# Reading the interface between a minibinder and a DUF2442 protein

The target is a DUF2442 domain-containing protein from Bifidobacterium: MVAVVTDAVPMTGHRVAVRFRDGFSGVVDMSKYLKYPAYEVLNDPRVFATAKAGDGTIVWCDGGIDVAPEAVRDEAVAF

The starting design is a helical minibinder of 72 residues: MSVKERFEKLDERIDTASESEVFEELSELFEEGEYLEVRRLMKEFAEENGTERYEDAGAMYILKNPEKVRQQ

The two are predicted to dock like this:
Amino acid sequence: MVAVVTDAVPMTGHRVAVRFRDGFSGVVDMSKYLKYPAYEVLNDPRVFATAKAGDGTIVWCDGGIDVAPEAVRDEAVAF
Amino acid sequence: MSVKERFEKLDERIDTASESEVFEELSELFEEGEYLEVRRLMKEFAEENGTERYEDAGAMYILKNPEKVRQQ
């Protein structure tokens, strides 16, 4: 299955609410990624707030930062 | 019960209810009440209690109802 994010809304606690093309909605926690250099800038709440759906996944900074959509799908907690 | 009274009851248990329960109750308030009135109450209670749970439940609602936000 190809995981495709269609909507993303930033939450507190470095979490993102996401919806997938197949209708799945969940919350993904980015905290474990923030120790990696590529994601460290997401600790800035102004940067984190730029989270949105882009290119089939969650992007920040208009696409400057992204995450693998399969990882989002695997880790999202349904709601 | 009025929208405000229902909000007061939610607020009494905001820190002990599950996130899904808060989301569902807040969603019902948005569907039954005037959108802007519920937004105002949510902001007021969140500020008084210093809790992020209202903001997070609001984000979950927006995710499932993006057209309502765009109309506002």
């Amino acid at each position: 299955m190809v995981a495709v994010v269609t909507d993303a809304v930033p939450m507190t606690g470095h979490r993102v609410a996401v919806r997938f093309r197949d209708g799945f909605s969940g919350v993904v926690d980015m905290s474990k990624y923030l120790k990696y250099p590529a994601y460290e800038v997401l600790n800035d709440p102004r940067v984190f707030a730029t989270a949105k759906a882009g290119d089939g996944t969650i992007v920040w900074c208009d696409g400057g930062i992204d995450v693998a959509p399969e990882a989002v799908r695997d880790e999202a907690v349904a709601f | 019960m009025s929208v405000k009274e229902r909000f007061e009851k939610l607020d009494e248990r905001i820190d002990t209810a599950s996130e899904s329960e808060v989301f569902e109750e807040l969603s019902e308030l948005f569907e039954e009440g005037e959108y802007l009135e519920v937004r105002r109450l949510m902001k007021e209670f969140a500020e008084e209690n210093g809790t992020e749970r209202y903001e997070d439940a609001g984000a979950m609602y927006i995710l499932k109802n993006p057209e309502k936000v765009r109309q506002q």

The site lies mostly on the target's strands. Its Ala8, Val9, Met11, Ala17 and Val18, with Phe79 from a loop, offer nonpolar contacts, while Asp7, Thr12, Arg15 and Arg19 supply polar and charged groups.

The binder meets this surface mainly with helix 4, which carries Glu52, Asp56, Met60, Leu63 and Lys64. From helix 2, Glu19 forms a salt bridge with target Arg15, and Phe23 rests against target Phe79. All structures and binding changes here come from a computational model, and none is measured. Every substitution is in the binder, and each trial is compared with the running best, initially the starting design.

## Trial 1: Glu19Leu and Leu63Met

With Glu19Leu and Leu63Met, predicted affinity falls. Leu19 cannot form the salt bridge and only grazes target Met11 and Arg15. Met63 keeps leucine's contacts across the strands and with target Phe79, and adds backbone hydrogen bonds to target Arg19 and Ser25. Binder Lys64 and Pro66 also gain contacts, while Glu52 loses its hydrogen bond to target Thr12. The lost polar interactions may outweigh the gains, though the two substitutions cannot be judged separately. Neither is kept.

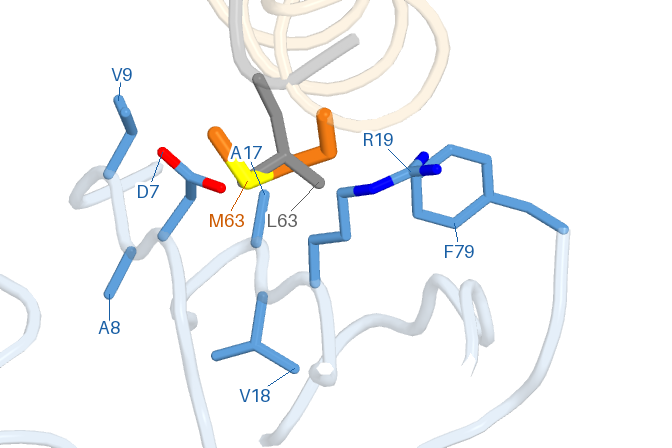
Leu63Met near target Val9, Ala17, Arg19 and Phe79, with the old side chain in gray, the new one in orange and target residues in blue. The close-ups each come from a single predicted structure, whose polar contacts are dashed; a bond that most other predictions lack is treated as absent in the text.

## Trial 2: Asp56Arg

Asp56Arg makes predicted affinity far lower. Aspartate lies against target Met11 and Thr12, hydrogen-bonds to both the backbone and side chain of Thr12, and forms a salt bridge with Arg15. The arginine variant cannot be placed reliably on the target, so its contacts are unknown. A long, positive side chain probably fits poorly beside Arg15. Asp56 stays.

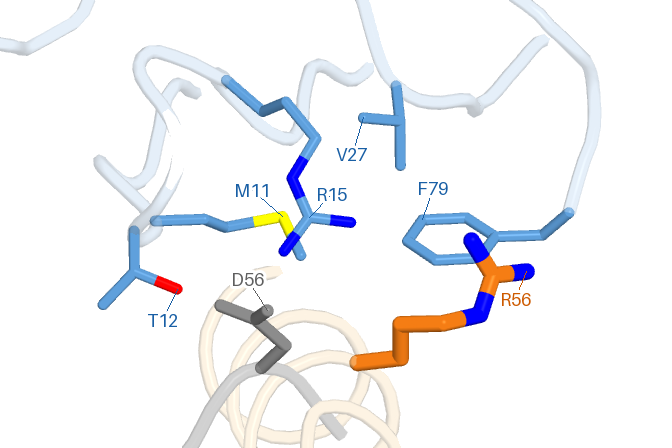
Asp56Arg with target Met11, Thr12 and Arg15.

## Trial 3: Glu19Asn and Met60His

The design carrying Glu19Asn and Met60His ranks far worse, and the model finds no dependable arrangement for its complex. Asparagine removes the charge that pairs with target Arg15, while histidine puts a polar ring where flexible methionine touches target Met11 and Phe79. Either could contribute. The starting design remains the running best.

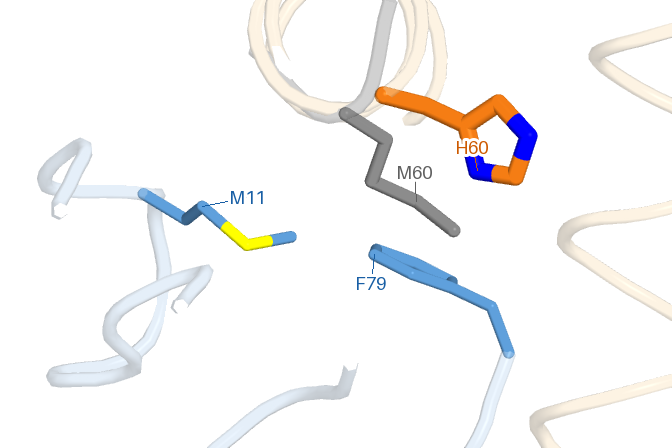
Met60His beside target Met11 and Phe79.

## Trial 4: Gly58Arg and Leu63Val

With Gly58Arg and Leu63Val, both in helix 4, predicted affinity rises. Position 58 makes no consistent contact before or after. Val63 gives up target Arg19 but still meets Asp7, Ala8, Val9, Ala17, Val18 and Phe79. Binder Ile62 now reaches target Val9, and Lys64 gains a backbone hydrogen bond to target Arg19 and contact with Ser25. Binder Glu52 loses its hydrogen bond to target Thr12.

The smaller valine may let its neighbors settle closer, and replacing glycine may steady the helix, but their contributions are not isolated. Both are carried forward.

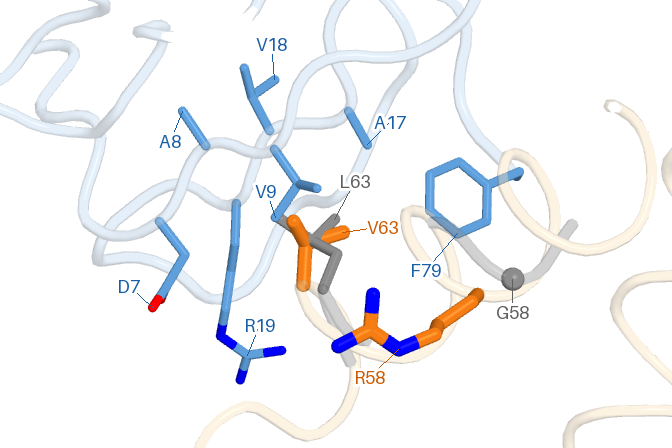
Leu63Val and Gly58Arg, with target residues including Val9, Ala17, Arg19 and Phe79.

## Trial 5: Phe23Ile and Phe45Tyr

Computed binding goes down sharply with Phe23Ile and Phe45Tyr. Isoleucine loses the contact that the phenylalanine ring makes with target Phe79. Position 45, in helix 3, has no regular partner on the target in either form, so any effect of the added hydroxyl is presumably indirect. The pair is dropped.

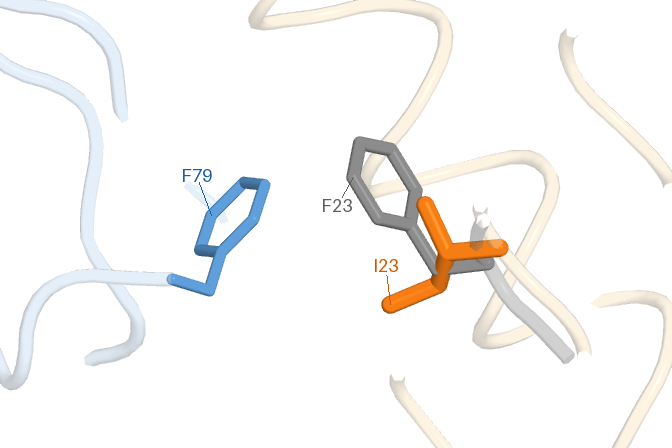
Phe23Ile and target Phe79.

## Trial 6: Glu19Lys and Phe23Leu

Combining Glu19Lys with Phe23Leu is computed to be strongly unfavorable. Lys19 brings a positive charge close to target Arg15, replacing a salt bridge with likely repulsion, and Leu23 does not maintain contact with target Phe79. Helix 2 thus loses both of its attachments, which plausibly explains the size of the fall. The running best is unchanged.

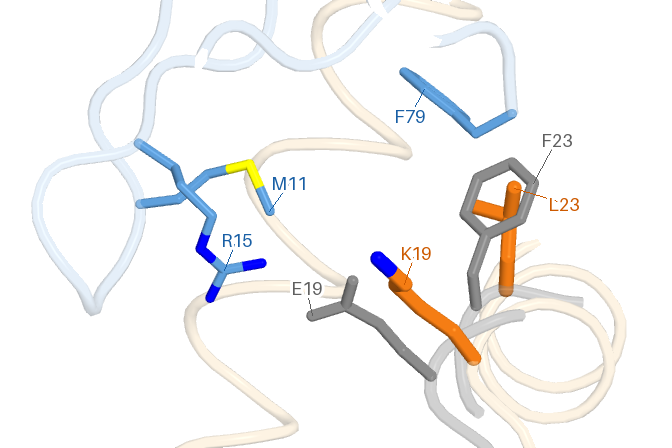
Glu19Lys and Phe23Leu with target Met11, Arg15 and Phe79.

## Trial 7: Phe23Ile

On its own, Phe23Ile lowers predicted affinity and is not kept. Contact with target Phe79 again disappears, suggesting that a short, branched side chain lacks the reach and flat face of the ring. The penalty is smaller than in trial 5, which has the same parent, so Phe45Tyr appears to add a cost there.

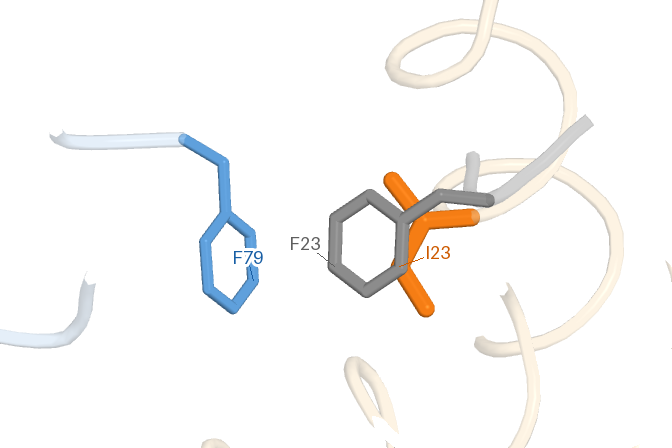
The single substitution Phe23Ile near target Phe79.

## Trial 8: Glu19Gln

Predicted affinity is lower with Glu19Gln. Glutamine is about the size of glutamate but neutral, and the salt bridge to target Arg15 goes with no lasting contact in its place. This close comparison points to the charge itself as the useful feature. Glu19 stays.

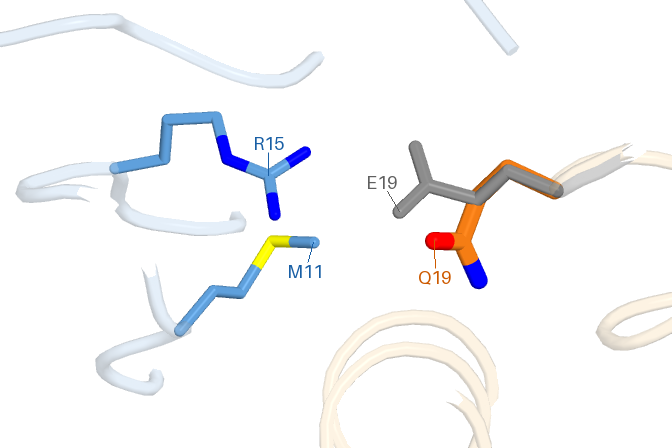
Glu19Gln beside target Met11 and Arg15.

## Trial 9: Asp56Leu

Asp56Leu sends computed binding far down and is discarded. The modelled complex is too uncertain for its contacts to be read. Leucine branches much as aspartate does, but its side chain can neither hydrogen-bond to target Thr12 nor pair with Arg15, so similar shape seems insufficient here.

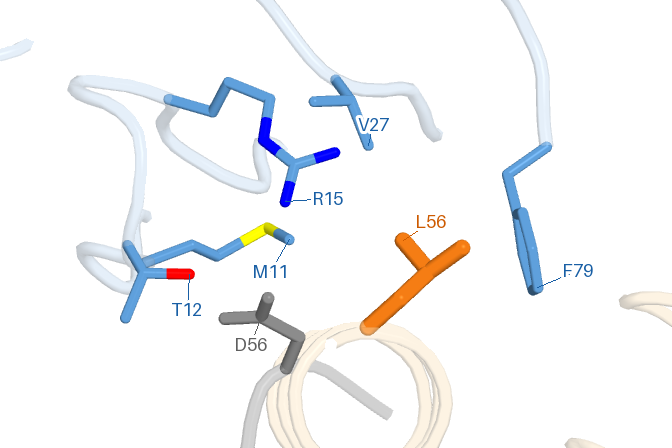
Asp56Leu near target Met11, Thr12 and Arg15.

## Trial 10: Ala17Met

Ala17Met, in a binder loop, is computed to be favorable and joins the running best. Neither alanine nor methionine touches the target consistently, so the contacts do not explain the gain. An influence on nearby helix 2 is only a possibility.

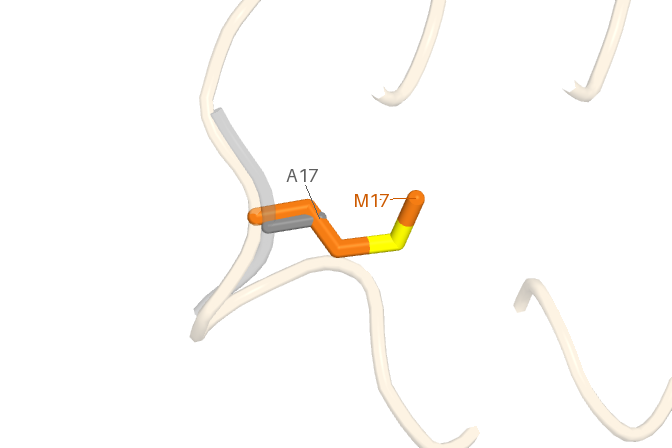
Ala17Met in the binder, with no target residue close enough to draw.

## Trial 11: Asp56Arg

Applied to the updated running best, Asp56Arg again ranks far worse. This time the contacts can be read: Arg56 touches target Met11 and hydrogen-bonds to Thr12, but loses the bond to the Thr12 backbone. In place of the salt bridge, its positive charge sits near target Arg15, supporting the idea of an electrostatic mismatch. Aspartate is retained.

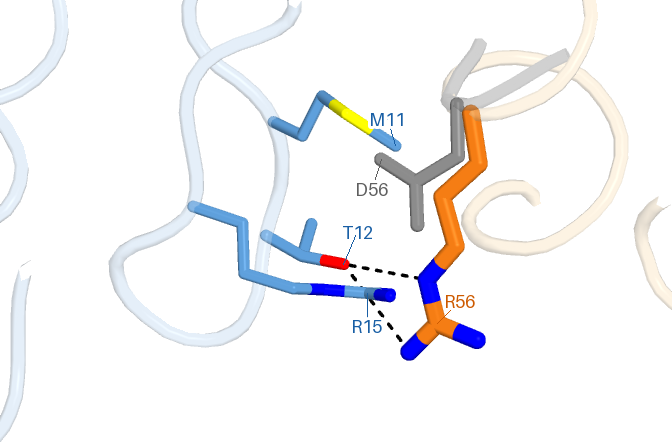
Asp56Arg beside target Met11, Thr12 and Arg15.

## Trial 12: Asn65Phe

Computed binding goes up with Asn65Phe, which is carried forward. An aromatic ring replaces a polar amide in the loop just after helix 4. Neither residue has a persistent contact with the target, leaving this result without a direct explanation at the interface.

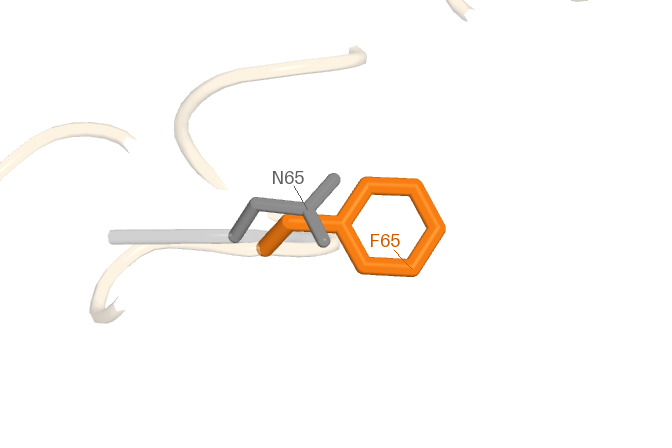
Asn65Phe, with no target residue near enough to be shown.

## Trial 13: Phe23Trp and Ala59Met

Predicted affinity falls steeply with Phe23Trp and Ala59Met. The larger residues keep their partners, target Phe79 for position 23 and target Val9 for position 59. However, binder Ile62 loses target Val9, and Val63 loses target Asp7 and Ala8 while gaining Arg19. Binder Lys64 picks up target Ser25. Extra bulk at either position may displace helix 4. Both substitutions are dropped.

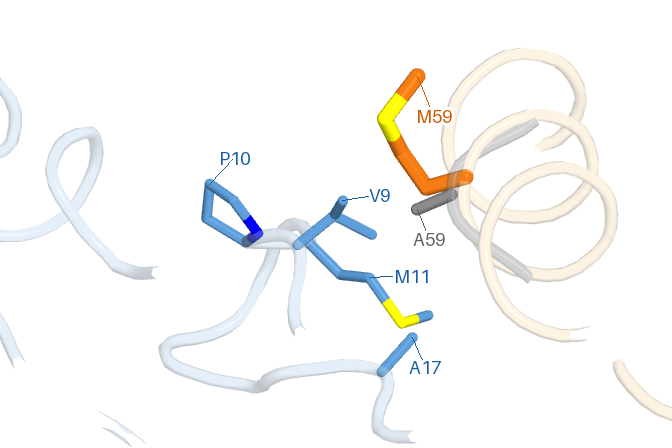
Ala59Met among target Val9, Pro10, Met11 and Ala17.

## Trial 14: Glu32Ala and Glu37Leu

The variant with Glu32Ala and Glu37Leu ranks worse and is set aside. These positions, in helices 2 and 3, have no stable contact with the target before or after, so the contacts offer no cause. Removing two acidic groups might alter the binder's overall charge attraction or its fold.

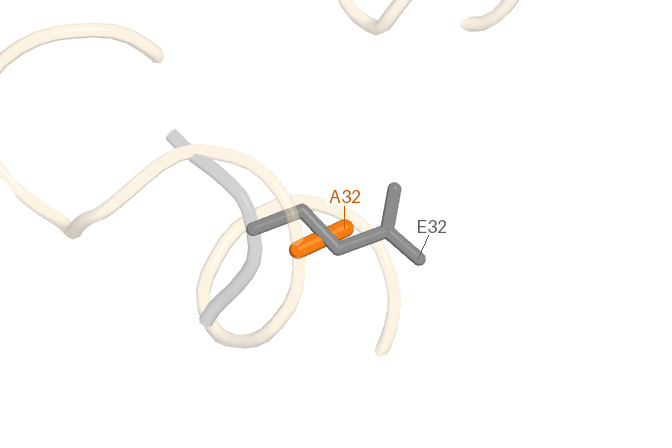
Glu32Ala, with no target residue within drawing distance.

## Trial 15: Tyr61Phe and Ile62Thr

Together, Tyr61Phe and Ile62Thr lower predicted affinity. Neither ring at position 61 engages the target regularly. Thr62 still meets target Val9, but offers that nonpolar side chain a smaller, more polar partner, and binder Pro66 loses contact with target Asp7. Poorer packing is a plausible cause, although a role for Tyr61Phe cannot be excluded. Neither is kept.

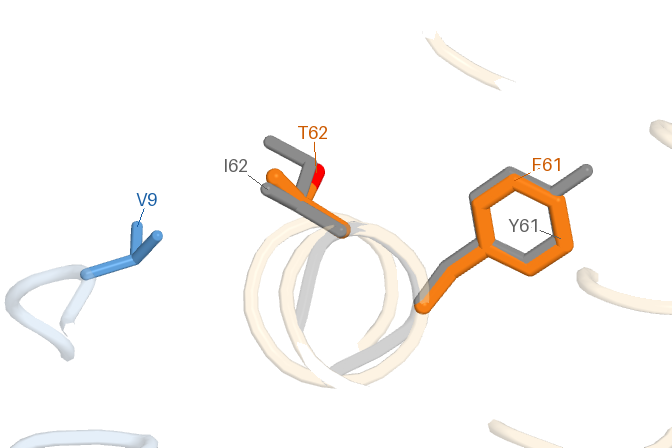
Ile62Thr and Tyr61Phe with target Val9.

## Trial 16: Glu52Gln and Asp56Ser

Glu52Gln with Asp56Ser is computed to be unfavorable. Gln52 only brushes target Thr12, against which glutamate rests. Ser56 keeps contact with target Met11 and both hydrogen bonds to Thr12, but loses the packing against Thr12 and the salt bridge to Arg15. The surviving hydrogen bonds may explain why the fall is milder than with leucine or arginine at position 56. The running best stands.

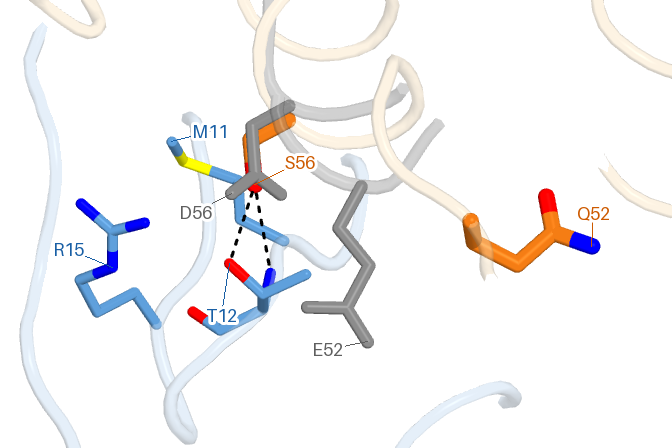
Asp56Ser and Glu52Gln near target Met11, Thr12 and Arg15.

## Trial 17: Met60Tyr

Predicted affinity is far lower with Met60Tyr. Tyrosine keeps target Phe79, hydrogen-bonds to its backbone and reaches Gly26 and Val27, but leaves Met11. Meanwhile, binder Val63 loses target Ala8, Lys64 loses its own hydrogen bond to the Phe79 backbone, and Pro66 loses target Asp7. The rigid ring seems to gain its new contacts at the expense of the surrounding fit. Met60 stays.

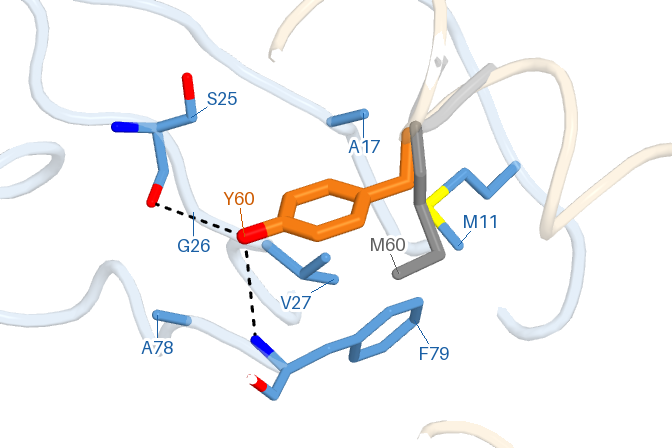
Met60Tyr among target Met11, Gly26, Val27 and Phe79.

## Trial 18: Phe23Leu and Ala59Leu

With Phe23Leu and Ala59Leu, the design ranks far worse and is discarded. Leu23 does hold target Phe79 here, and Leu59 touches target Met11 as well as Val9. Yet binder Ile62 again loses target Val9, and Val63 again trades target Asp7 and Ala8 for Arg19. This echo of trial 13 suggests that bulk at position 59 shifts the helix, though both trials also change position 23.

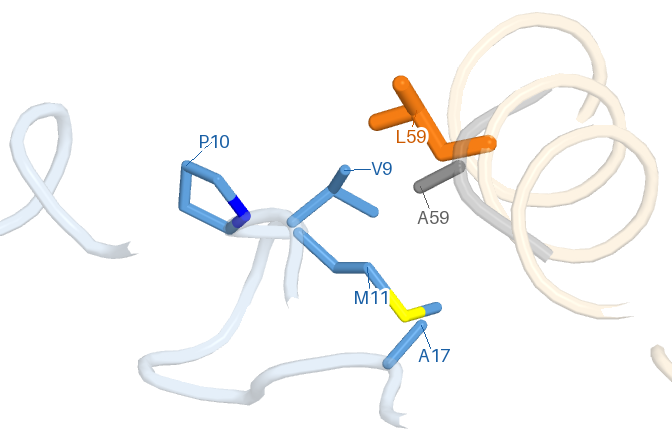
Ala59Leu with target Val9, Pro10, Met11 and Ala17.

## Trial 19: Ile62Val

Computed binding goes down with Ile62Val. Valine is one carbon smaller and only skims target Val9, where isoleucine sits snugly. Since both are nonpolar and similarly branched, reach is the likely difference. Ile62 is retained.

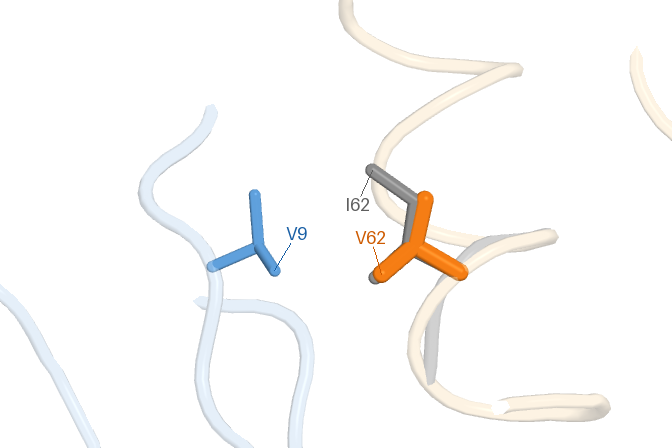
Ile62Val beside target Val9.

## The final design

The overall best, reached in trial 12, carries Ala17Met, Gly58Arg, Leu63Val and Asn65Phe: MSVKERFEKLDERIDTMSESEVFEELSELFEEGEYLEVRRLMKEFAEENGTERYEDARAMYIVKFPEKVRQQ

Its predicted affinity is far higher than that of the starting design, and its interface is modelled with confidence.

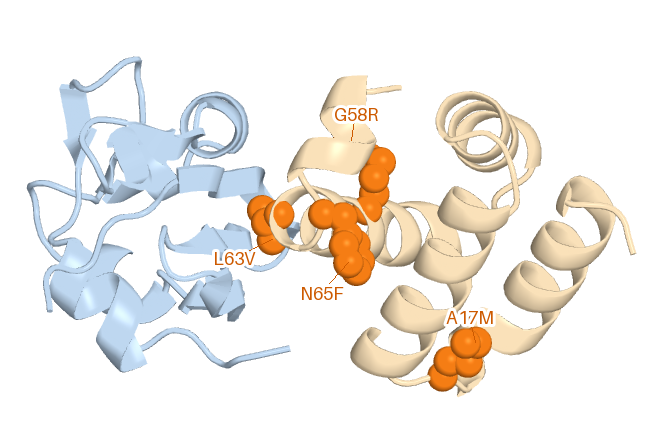
The whole final complex, with the target in pale blue, the binder in pale orange and side chains that differ from the start as orange spheres.

## What this target wants from a binder

The predictions favor negative charge facing target Arg15, supplied by binder Glu19 and Asp56. Aspartate suits position 56 especially well because it also hydrogen-bonds to target Thr12. Every design with a neutral or positive replacement at either position ranks worse.

For the nonpolar surface, they favor binder Phe23 against target Phe79, flexible Met60 spanning target Met11 and Phe79, and small Ala59 with the longer Ile62 at target Val9. Compact Val63, tested only together with Arg58, covers the strands, while Lys64 hydrogen-bonds to target Arg19 and the Phe79 backbone. Binder Met17 and Phe65 are favored for reasons the contacts do not reveal.

The predictions argue against polar rings at position 60, smaller side chains at 23 and 62, and probably added bulk at 59. New contacts appear to be worth little when they unsettle the rest of helix 4.